Side-chain swaps in a minibinder against a HIT family protein

The target was a HIT family protein from Gammaproteobacteria.

Target sequence: MTTIVEQIVNREIDSVIVYESDQVIAFADHDPINFGHILICPKTQYRTFIDLPESVFLEITDVARDLYKRIEAKFNPDGIGFMQNNGEAPHFNELDHYHLHIFPRFHGDQYGWVSSELGIQTMDKLRESLKEL

Starting binder sequence: SMTPEVRSEYAKFLLAKAMRDEVQRELLARNGEKLFVAVYMDEAAGSVYVSGPDFTPEDRAIIDRIAAKYAPRFRELLRQLQ

Structure prediction before any mutation:
Amino acid sequence: MTTIVEQIVNREIDSVIVYESDQVIAFADHDPINFGHILICPKTQYRTFIDLPESVFLEITDVARDLYKRIEAKFNPDGIGFMQNNGEAPHFNELDHYHLHIFPRFHGDQYGWVSSELGIQTMDKLRESLKEL
Amino acid sequence: SMTPEVRSEYAKFLLAKAMRDEVQRELLARNGEKLFVAVYMDEAAGSVYVSGPDFTPEDRAIIDRIAAKYAPRFRELLRQLQ
Repeated sequence: MTTIVEQIVNREIDSVIVYESDQVIAFADHDPINFGHILICPKTQYRTFIDLPESVFLEITDVARDLYKRIEAKFNPDGIGFMQNNGEAPHFNELDHYHLHIFPRFHGDQYGWVSSELGIQTMDKLRESLKEL
Repeated sequence: SMTPEVRSEYAKFLLAKAMRDEVQRELLARNGEKLFVAVYMDEAAGSVYVSGPDFTPEDRAIIDRIAAKYAPRFRELLRQLQ
């Protein structure tokens, strides 16, 4: 089964591509978090960050830095966010294919995060949880 | 901060997102699962279209009905941004 990213690479699905090499592709997100949201992906299906070959990881990082500069110049954002999710939690990696999100931020854009009460621990619990990490 | 040009693009983005969300909501209700749905707006043609994997005739009929609803809204927005 080919992933949506692989279908975009093969031009089986229309997309707005902003970078492409032999091993990396970057294109506009179909369900953007914010205006200008782009995904940076390996062309080959690697499922998680840890699965990426080193050369792919380094190129994705270079592309991310380049797109950062291009987004700054074009959109004059108040900030730039990056995000990736790996694993089986709900809404993590729905593409079944590693992707790094990059998106501009603007004052008043209502993007943010919600803290979980599960993340609140006493210092003693924290020390025990992270022992030998 | 948003320049006037970015603010215009942001307005188009919000309209495209509204259409995409409506298409996804109806397709999810029919199929029991989300489908990959991308909405594009062609400013030169004043039209909207949906891209994704092969859609069934029934899903395509839903997409076409929603696109017909949003195309006039897109054209009006373009007129207002002139």

All structures and outcomes here were computed, and none was measured.

Candidate 1. As a result of swapping V to T at position 6 and Y to N at position 40, the binder lost predicted affinity relative to its parent, the best design so far. In the parent's first helix, V6 had rested against target F35, F75 and F106, while strand residue Y40 lay on target V16. The candidate could not be placed reliably, but small polar side chains were plausibly poor partners for these nonpolar surfaces. Neither swap was kept.

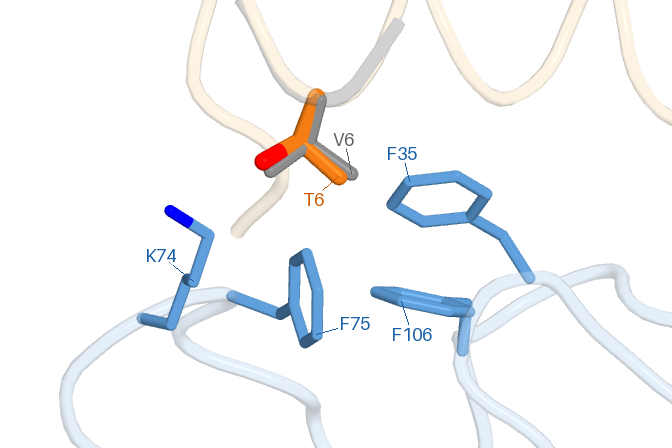
V to T at binder position 6 near target F35, F75 and F106, with the old side chain gray, the new one orange and target residues blue. Each close-up shows one of several predicted models, with close polar atoms joined by dashes; the description keeps to bonds found in a majority of the models.

Candidate 2. Changing F to W at position 36 and P to F at position 53 left the binder about as good as the parent in predicted binding. Both sites were in loops, where F36 had touched target I4, I13 and H30, and P53 had only grazed target I13. The candidate's pose was uncertain, so the tie was weak evidence that the larger rings fitted. The parent stayed.

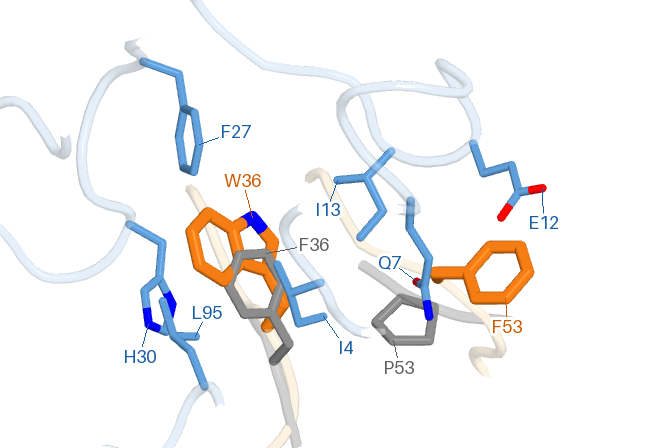
F to W at binder position 36 and P to F at position 53, with target I4, Q7, E12, I13, H30 and L95.

Candidate 3. Swapping in Y to Q at position 10 and F to M at position 13, both in the first helix, gave a stronger predicted binder. Y10 had hydrogen-bonded to target N34 and leaned on target F35. Q10 kept the first bond and added one to the F35 backbone, as suits an amide that can both donate and accept. M13 covered target P32, N34 and F35, as F13 had. Binder K17 gained a hydrogen bond to the target P32 backbone, although binder S1 lost its bond to target N76 and binder A38 left target H30. The added backbone bonds may have explained the gain. This became the parent.

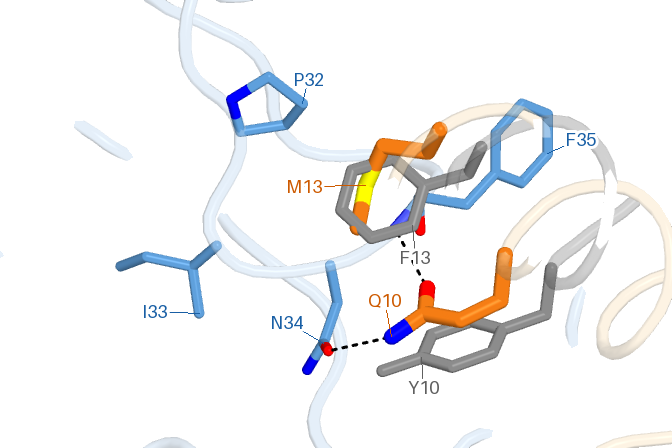
Y to Q at binder position 10 and F to M at position 13, with target P32, I33, N34 and F35.

Candidate 4. With E to A at position 9, F to Y at position 36 and Y to L at position 40, predicted affinity rose. A9 still touched target F35, without holding a charge against the ring. Y36 retained the contacts with target I4, I13 and H30, reached target L95 and hydrogen-bonded to H30, so its hydroxyl seemed to add a polar anchor at no cost in packing. Y40 had by then been bonded to the target D14 backbone, whereas L40 simply lay against D14. Binder A38 also returned to target H30. All three swaps were carried forward, their separate contributions unknown.

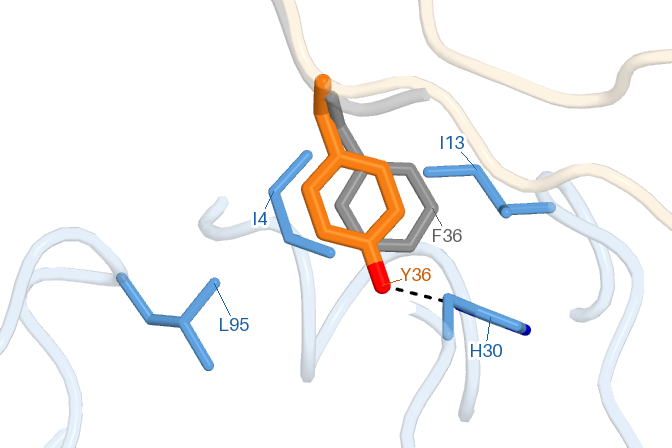
F to Y at binder position 36, with target I4, I13, H30 and L95.

Candidate 5. Changing R to E at position 20, Y to E at position 36 and L to F at position 40 left a far weaker predicted binder. No dependable pose emerged. Helix residue R20 had formed a salt bridge with target D31, which a glutamate would be expected to repel. E36 also replaced a well-packed ring with a charge, and F40 added bulk beside target D14. Any of these could have hurt, and the parent was retained.

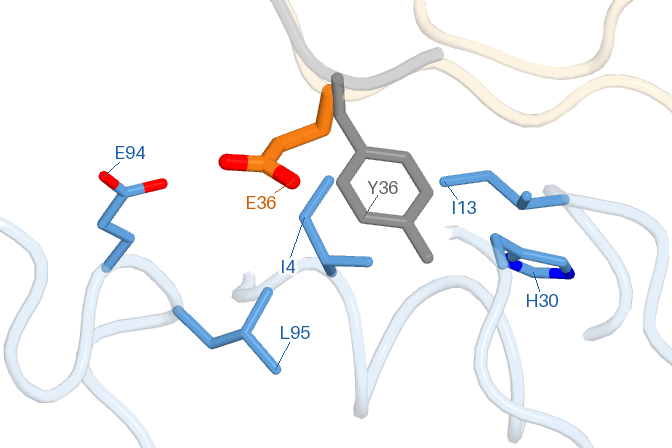
Y to E at binder position 36, laid onto the parent's pose, with target I4, I13, H30, E94 and L95.

Candidate 6. Swapping in M to Q at position 13 and L to Y at position 40 made modelled binding much weaker. Q13 still touched target P32 and F35 but no longer N34. Y40 bonded to the target D14 backbone and lay on target V16. Meanwhile binder K17 lost its hold on target P32, and binder Y36 its hydrogen bond to target H30. The polar glutamine may have fitted its largely nonpolar site less well than methionine, though the tyrosine could have shared the blame. Both swaps were dropped.

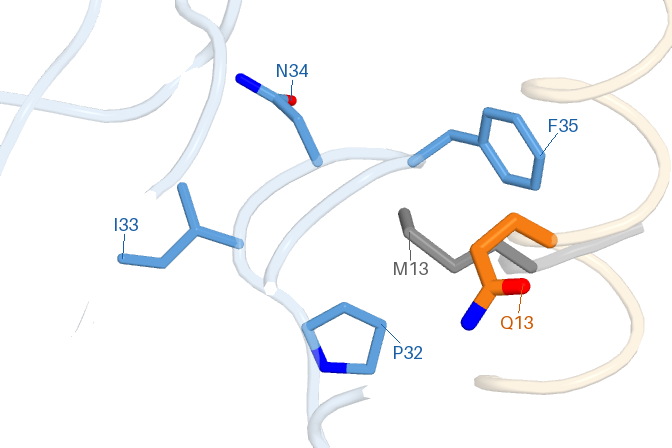
M to Q at binder position 13, with target P32, I33, N34 and F35.

Candidate 7. As a result of three loop swaps, K to Y at position 34, Y to I at position 36 and S to Y at position 51, much predicted affinity was lost. K34 had made a salt bridge with target E94, Y36 had bonded to target H30, and S51 to the target D14 backbone. The new pose was unreliable, but Y34 lacked the charge, I36 lacked the hydroxyl, and Y51 was probably too large to stand in for serine. The parent stayed.

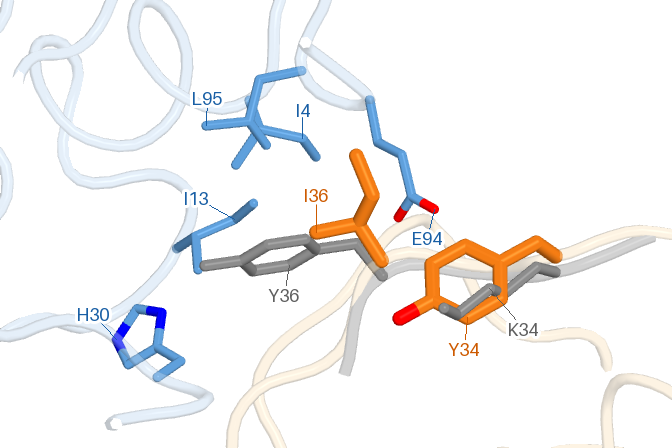
K to Y at binder position 34 and Y to I at position 36, laid onto the parent's pose, with target I4, I13, H30, E94 and L95.

Candidate 8. Changing D to A at position 21 and P to V at position 53 left the binder stronger in the prediction. D21, in the first helix, had sat close to the like-charged target D31. A21 made no lasting contact, so any benefit presumably came from relieving repulsion. P53 had been touching target I4 in this parent, while V53 settled against target Q7 and E12. Although binder Y36 lost touch with target L95, this became the parent.

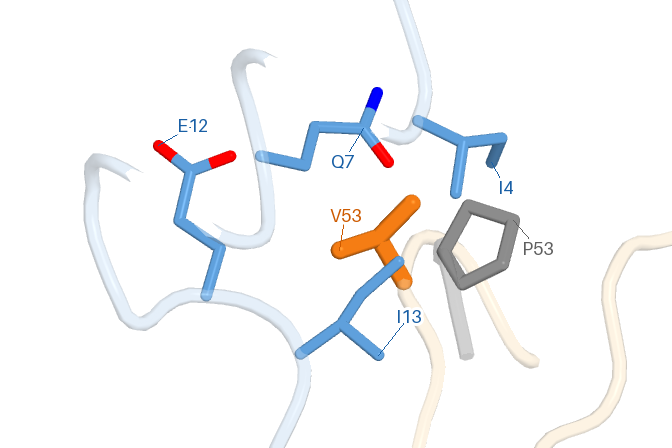
P to V at binder position 53, with target I4, Q7, E12 and I13.

Candidate 9. Swapping in M to L at position 13, V to A at position 53 and K to E at position 69 gave a much weaker predicted binder. L13 met the same target residues as M13, while the shorter A53 touched target I13 in place of Q7 and E12. Position 69, in the second helix, had no steady contact in either form. Binder R20 gained bonds to target H30, but binder Y36 lost its own, and binder K17 stopped resting on target P32. Branched leucine or smaller alanine may have shifted the fit. None of the swaps was kept.

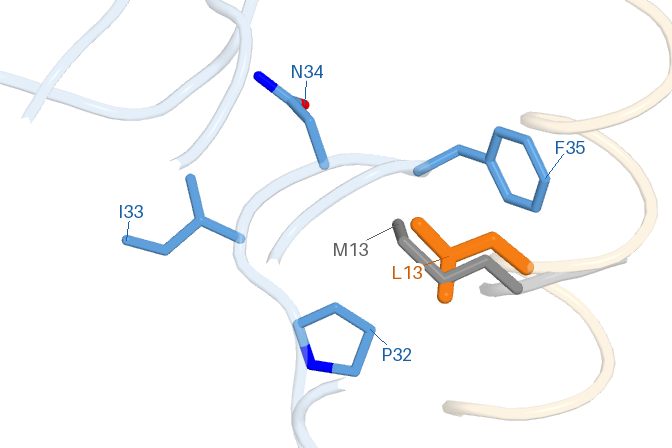
M to L at binder position 13, with target P32, I33, N34 and F35.

Candidate 10. With A to V at position 9 and Y to A at position 49, predicted affinity fell sharply. A9 had sat against target F35, and Y49, on the second strand, had hydrogen-bonded to target D14. Alanine could not supply that bond, and valine, less comfortable in a helix, might have fitted poorly against F35. With no trustworthy pose, both explanations remained tentative. The parent stayed.

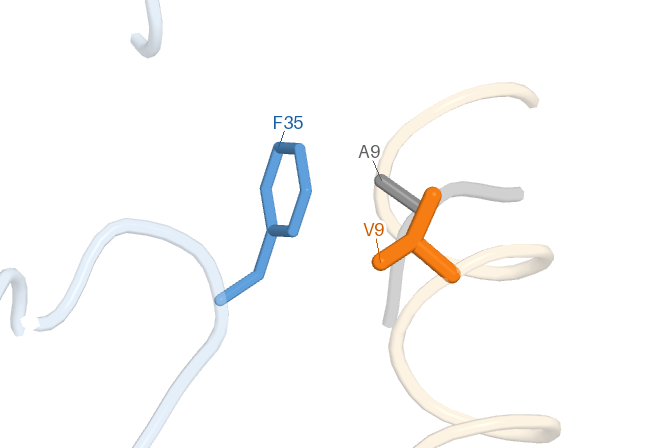
A to V at binder position 9, with target F35.

Candidate 11. Changing A to E at position 9, M to F at position 13 and V to L at position 53 left a far weaker predicted binder. E9 touched target F75 as well as F35, F13 kept the partners of M13, and L53 exchanged target E12 for I13 while retaining Q7. Binder V6 and Q10 gained packing on target F35, and binder R20 bonded to the target H30 backbone. However, binder S1 lost its bond to target D78, and binder M2 and V6 left target F106. The bulkier side chains may have displaced the start of the helix. The swaps were discarded.

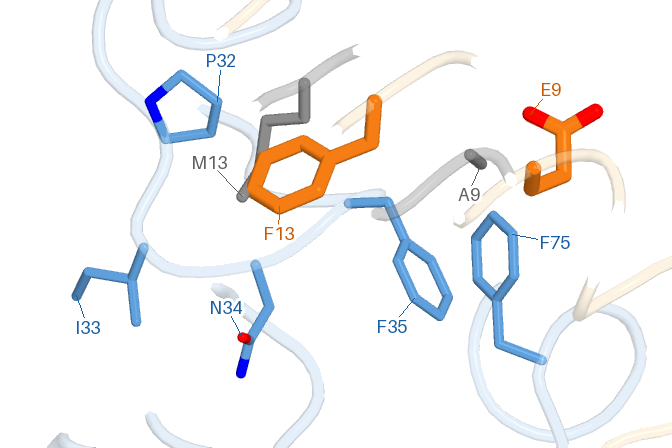
A to E at binder position 9 and M to F at position 13, with target P32, N34, F35 and F75.

Candidate 12. Swapping in Q to Y at position 10, R to L at position 20 and P to A at position 72 greatly weakened predicted binding. Y10 still bonded to target N34 but traded the bond to the target F35 backbone for packing. L20 touched target D31 without a salt bridge, and position 72, in the second helix, had no steady contact before or after. Binder Y36 lost its bond to target H30, binder A38 left H30, and binder V53 left target E12. Nonpolar contact apparently did not make up for the missing polar pairings. The parent was retained.

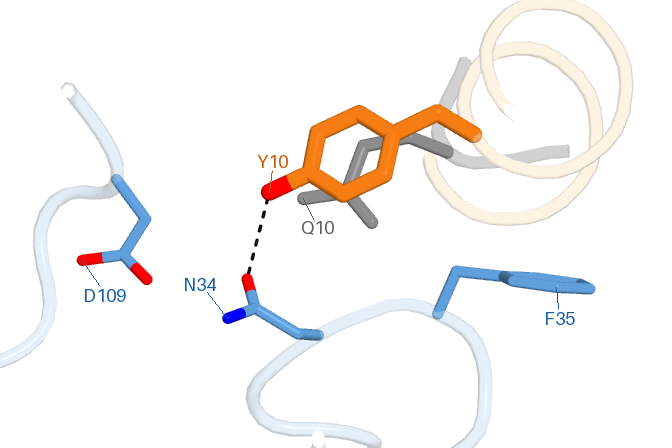
Q to Y at binder position 10, with target N34, F35 and D109.

Candidate 13. As a result of L to V at position 15, M to Q at position 41 and K to E at position 69, predicted affinity was gained. These sites, in the first helix, first strand and second helix respectively, made no steady target contact in either form, so their contacts did not explain the result. Elsewhere, binder Y36 regained target L95, binder L40 reached target H30, and binder D54 hydrogen-bonded to target Q7, which binder V53 no longer touched. The binder may have settled slightly differently. E69 had also appeared in candidate 9, suggesting it was not the main problem there. This became the parent.

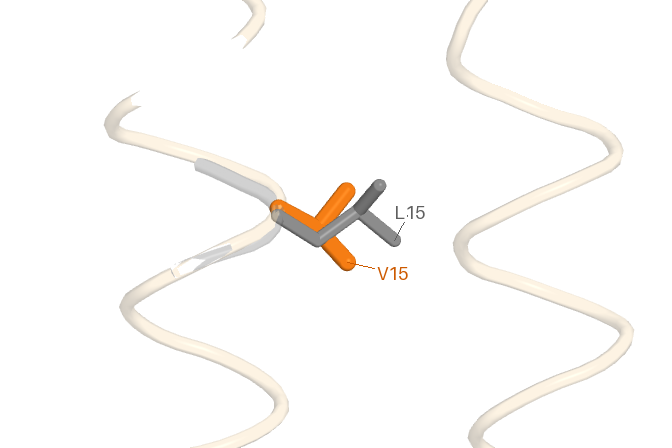
L to V at binder position 15, with no target residue near enough to draw.

Candidate 14. Changing K to E at position 17, Y to H at position 36 and A to T at position 38 left the binder far weaker in the prediction, with no reliable pose. K17 had paired with target D31 and bonded to the target P32 backbone, and glutamate could fill neither role. H36 offered a smaller, more polar ring to target I4, I13 and L95, and T38 may have crowded target H30, where A38 had rested. The parent stayed.

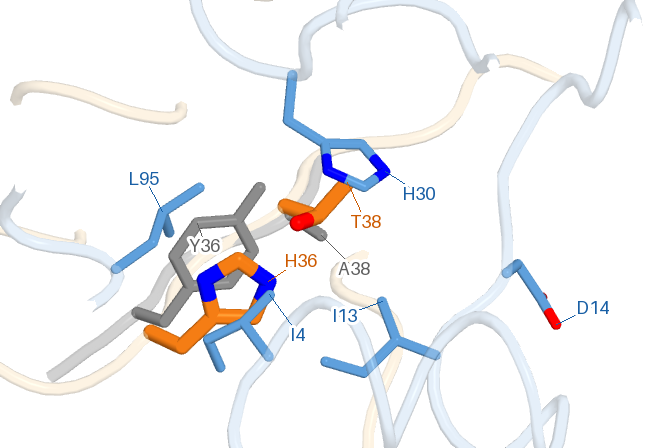
Y to H at binder position 36 and A to T at position 38, laid onto the parent's pose, with target I4, I13, D14, H30 and L95.

Candidate 15. Swapping in S to N at position 1, V to F at position 6 and L to N at position 40 gave a much weaker predicted binder. N1 kept the backbone bond to target D78, and F6 added target F35 to F75 and F106. N40, however, lost the contacts L40 had made with target D14 and H30. Binder R20 gained a bond to target H30, while binder Y36 lost both its H30 bond and target L95, and binder D54 released target Q7. Weakened packing at position 40 was one plausible cause, and extra bulk at position 6 another. The swaps were dropped.

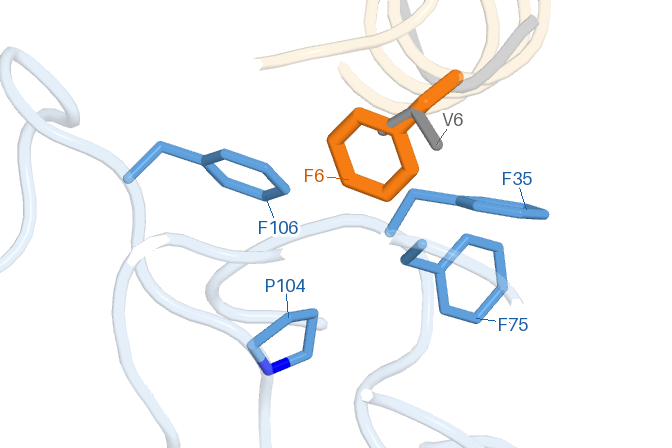
V to F at binder position 6, with target F35, F75, P104 and F106.

Candidate 16. With L to K at position 35 and T to S at position 56, predicted affinity was essentially neither gained nor lost. Neither loop position held a steady target contact before or after, which probably explained the tolerance. The parent stayed.

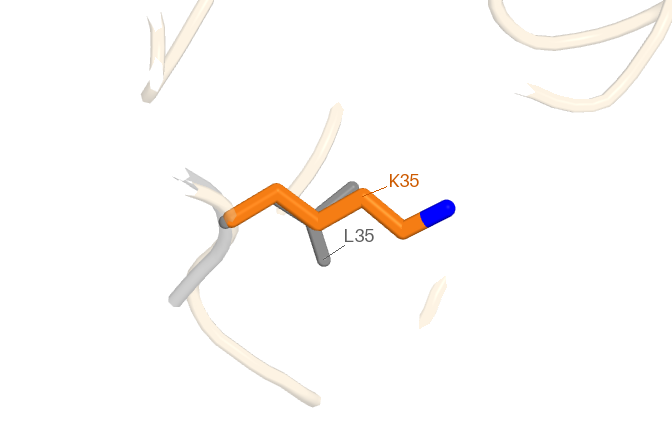
L to K at binder position 35, with no target residue near enough to draw.

The best design was candidate 13, which accumulated the swaps of candidates 3, 4, 8 and 13. Its modelled interface was confident, and its predicted binding was far better than that of the starting binder.

Final binder sequence: SMTPEVRSAQAKMLVAKAMRAEVQRELLARNGEKLYVAVLQDEAAGSVYVSGVDFTPEDRAIIDRIAAEYAPRFRELLRQLQ

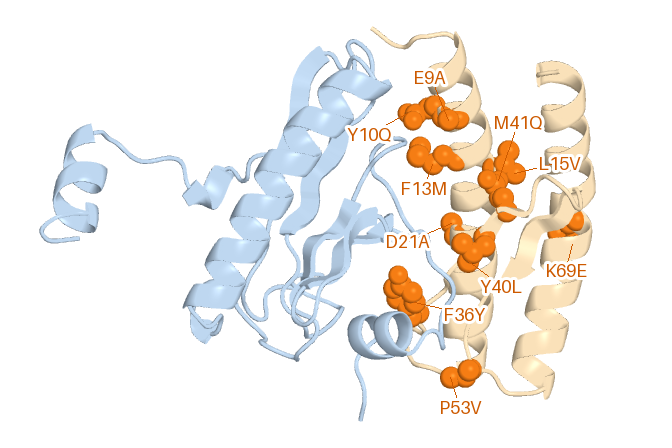
The final complex, with the target pale blue, the binder pale orange and side chains that differ from the start as orange spheres.

Because swaps always came in groups, preferences at single positions remained inferences. Along the first helix, the predictions favored modest nonpolar side chains against the target's aromatic patch: binder M2 and V6 on target F106 and F75, A9 on F35, and flexible M13 across P32, N34 and F35. They favored an amide at binder position 10 to bond with target N34 and the F35 backbone. Near target D31 they favored positive K17 and R20 with neutral A21, and opposite target E94, positive K34.

In the loops and strands, the predictions favored binder Y36, with its ring among target I4, I13 and L95 and a hydrogen bond to H30, supported by small A38 and nonpolar L40. Binder Y49 and S51 supplied hydrogen bonds to target D14, V53 rested on target E12, and D54 bonded to target Q7. The predictions argued against acids facing target D31, asparagine at binder position 40, and extra bulk at binder positions 6 and 9. They also argued against disturbing the bond between binder Y36 and target H30, whose loss repeatedly accompanied large drops in predicted affinity.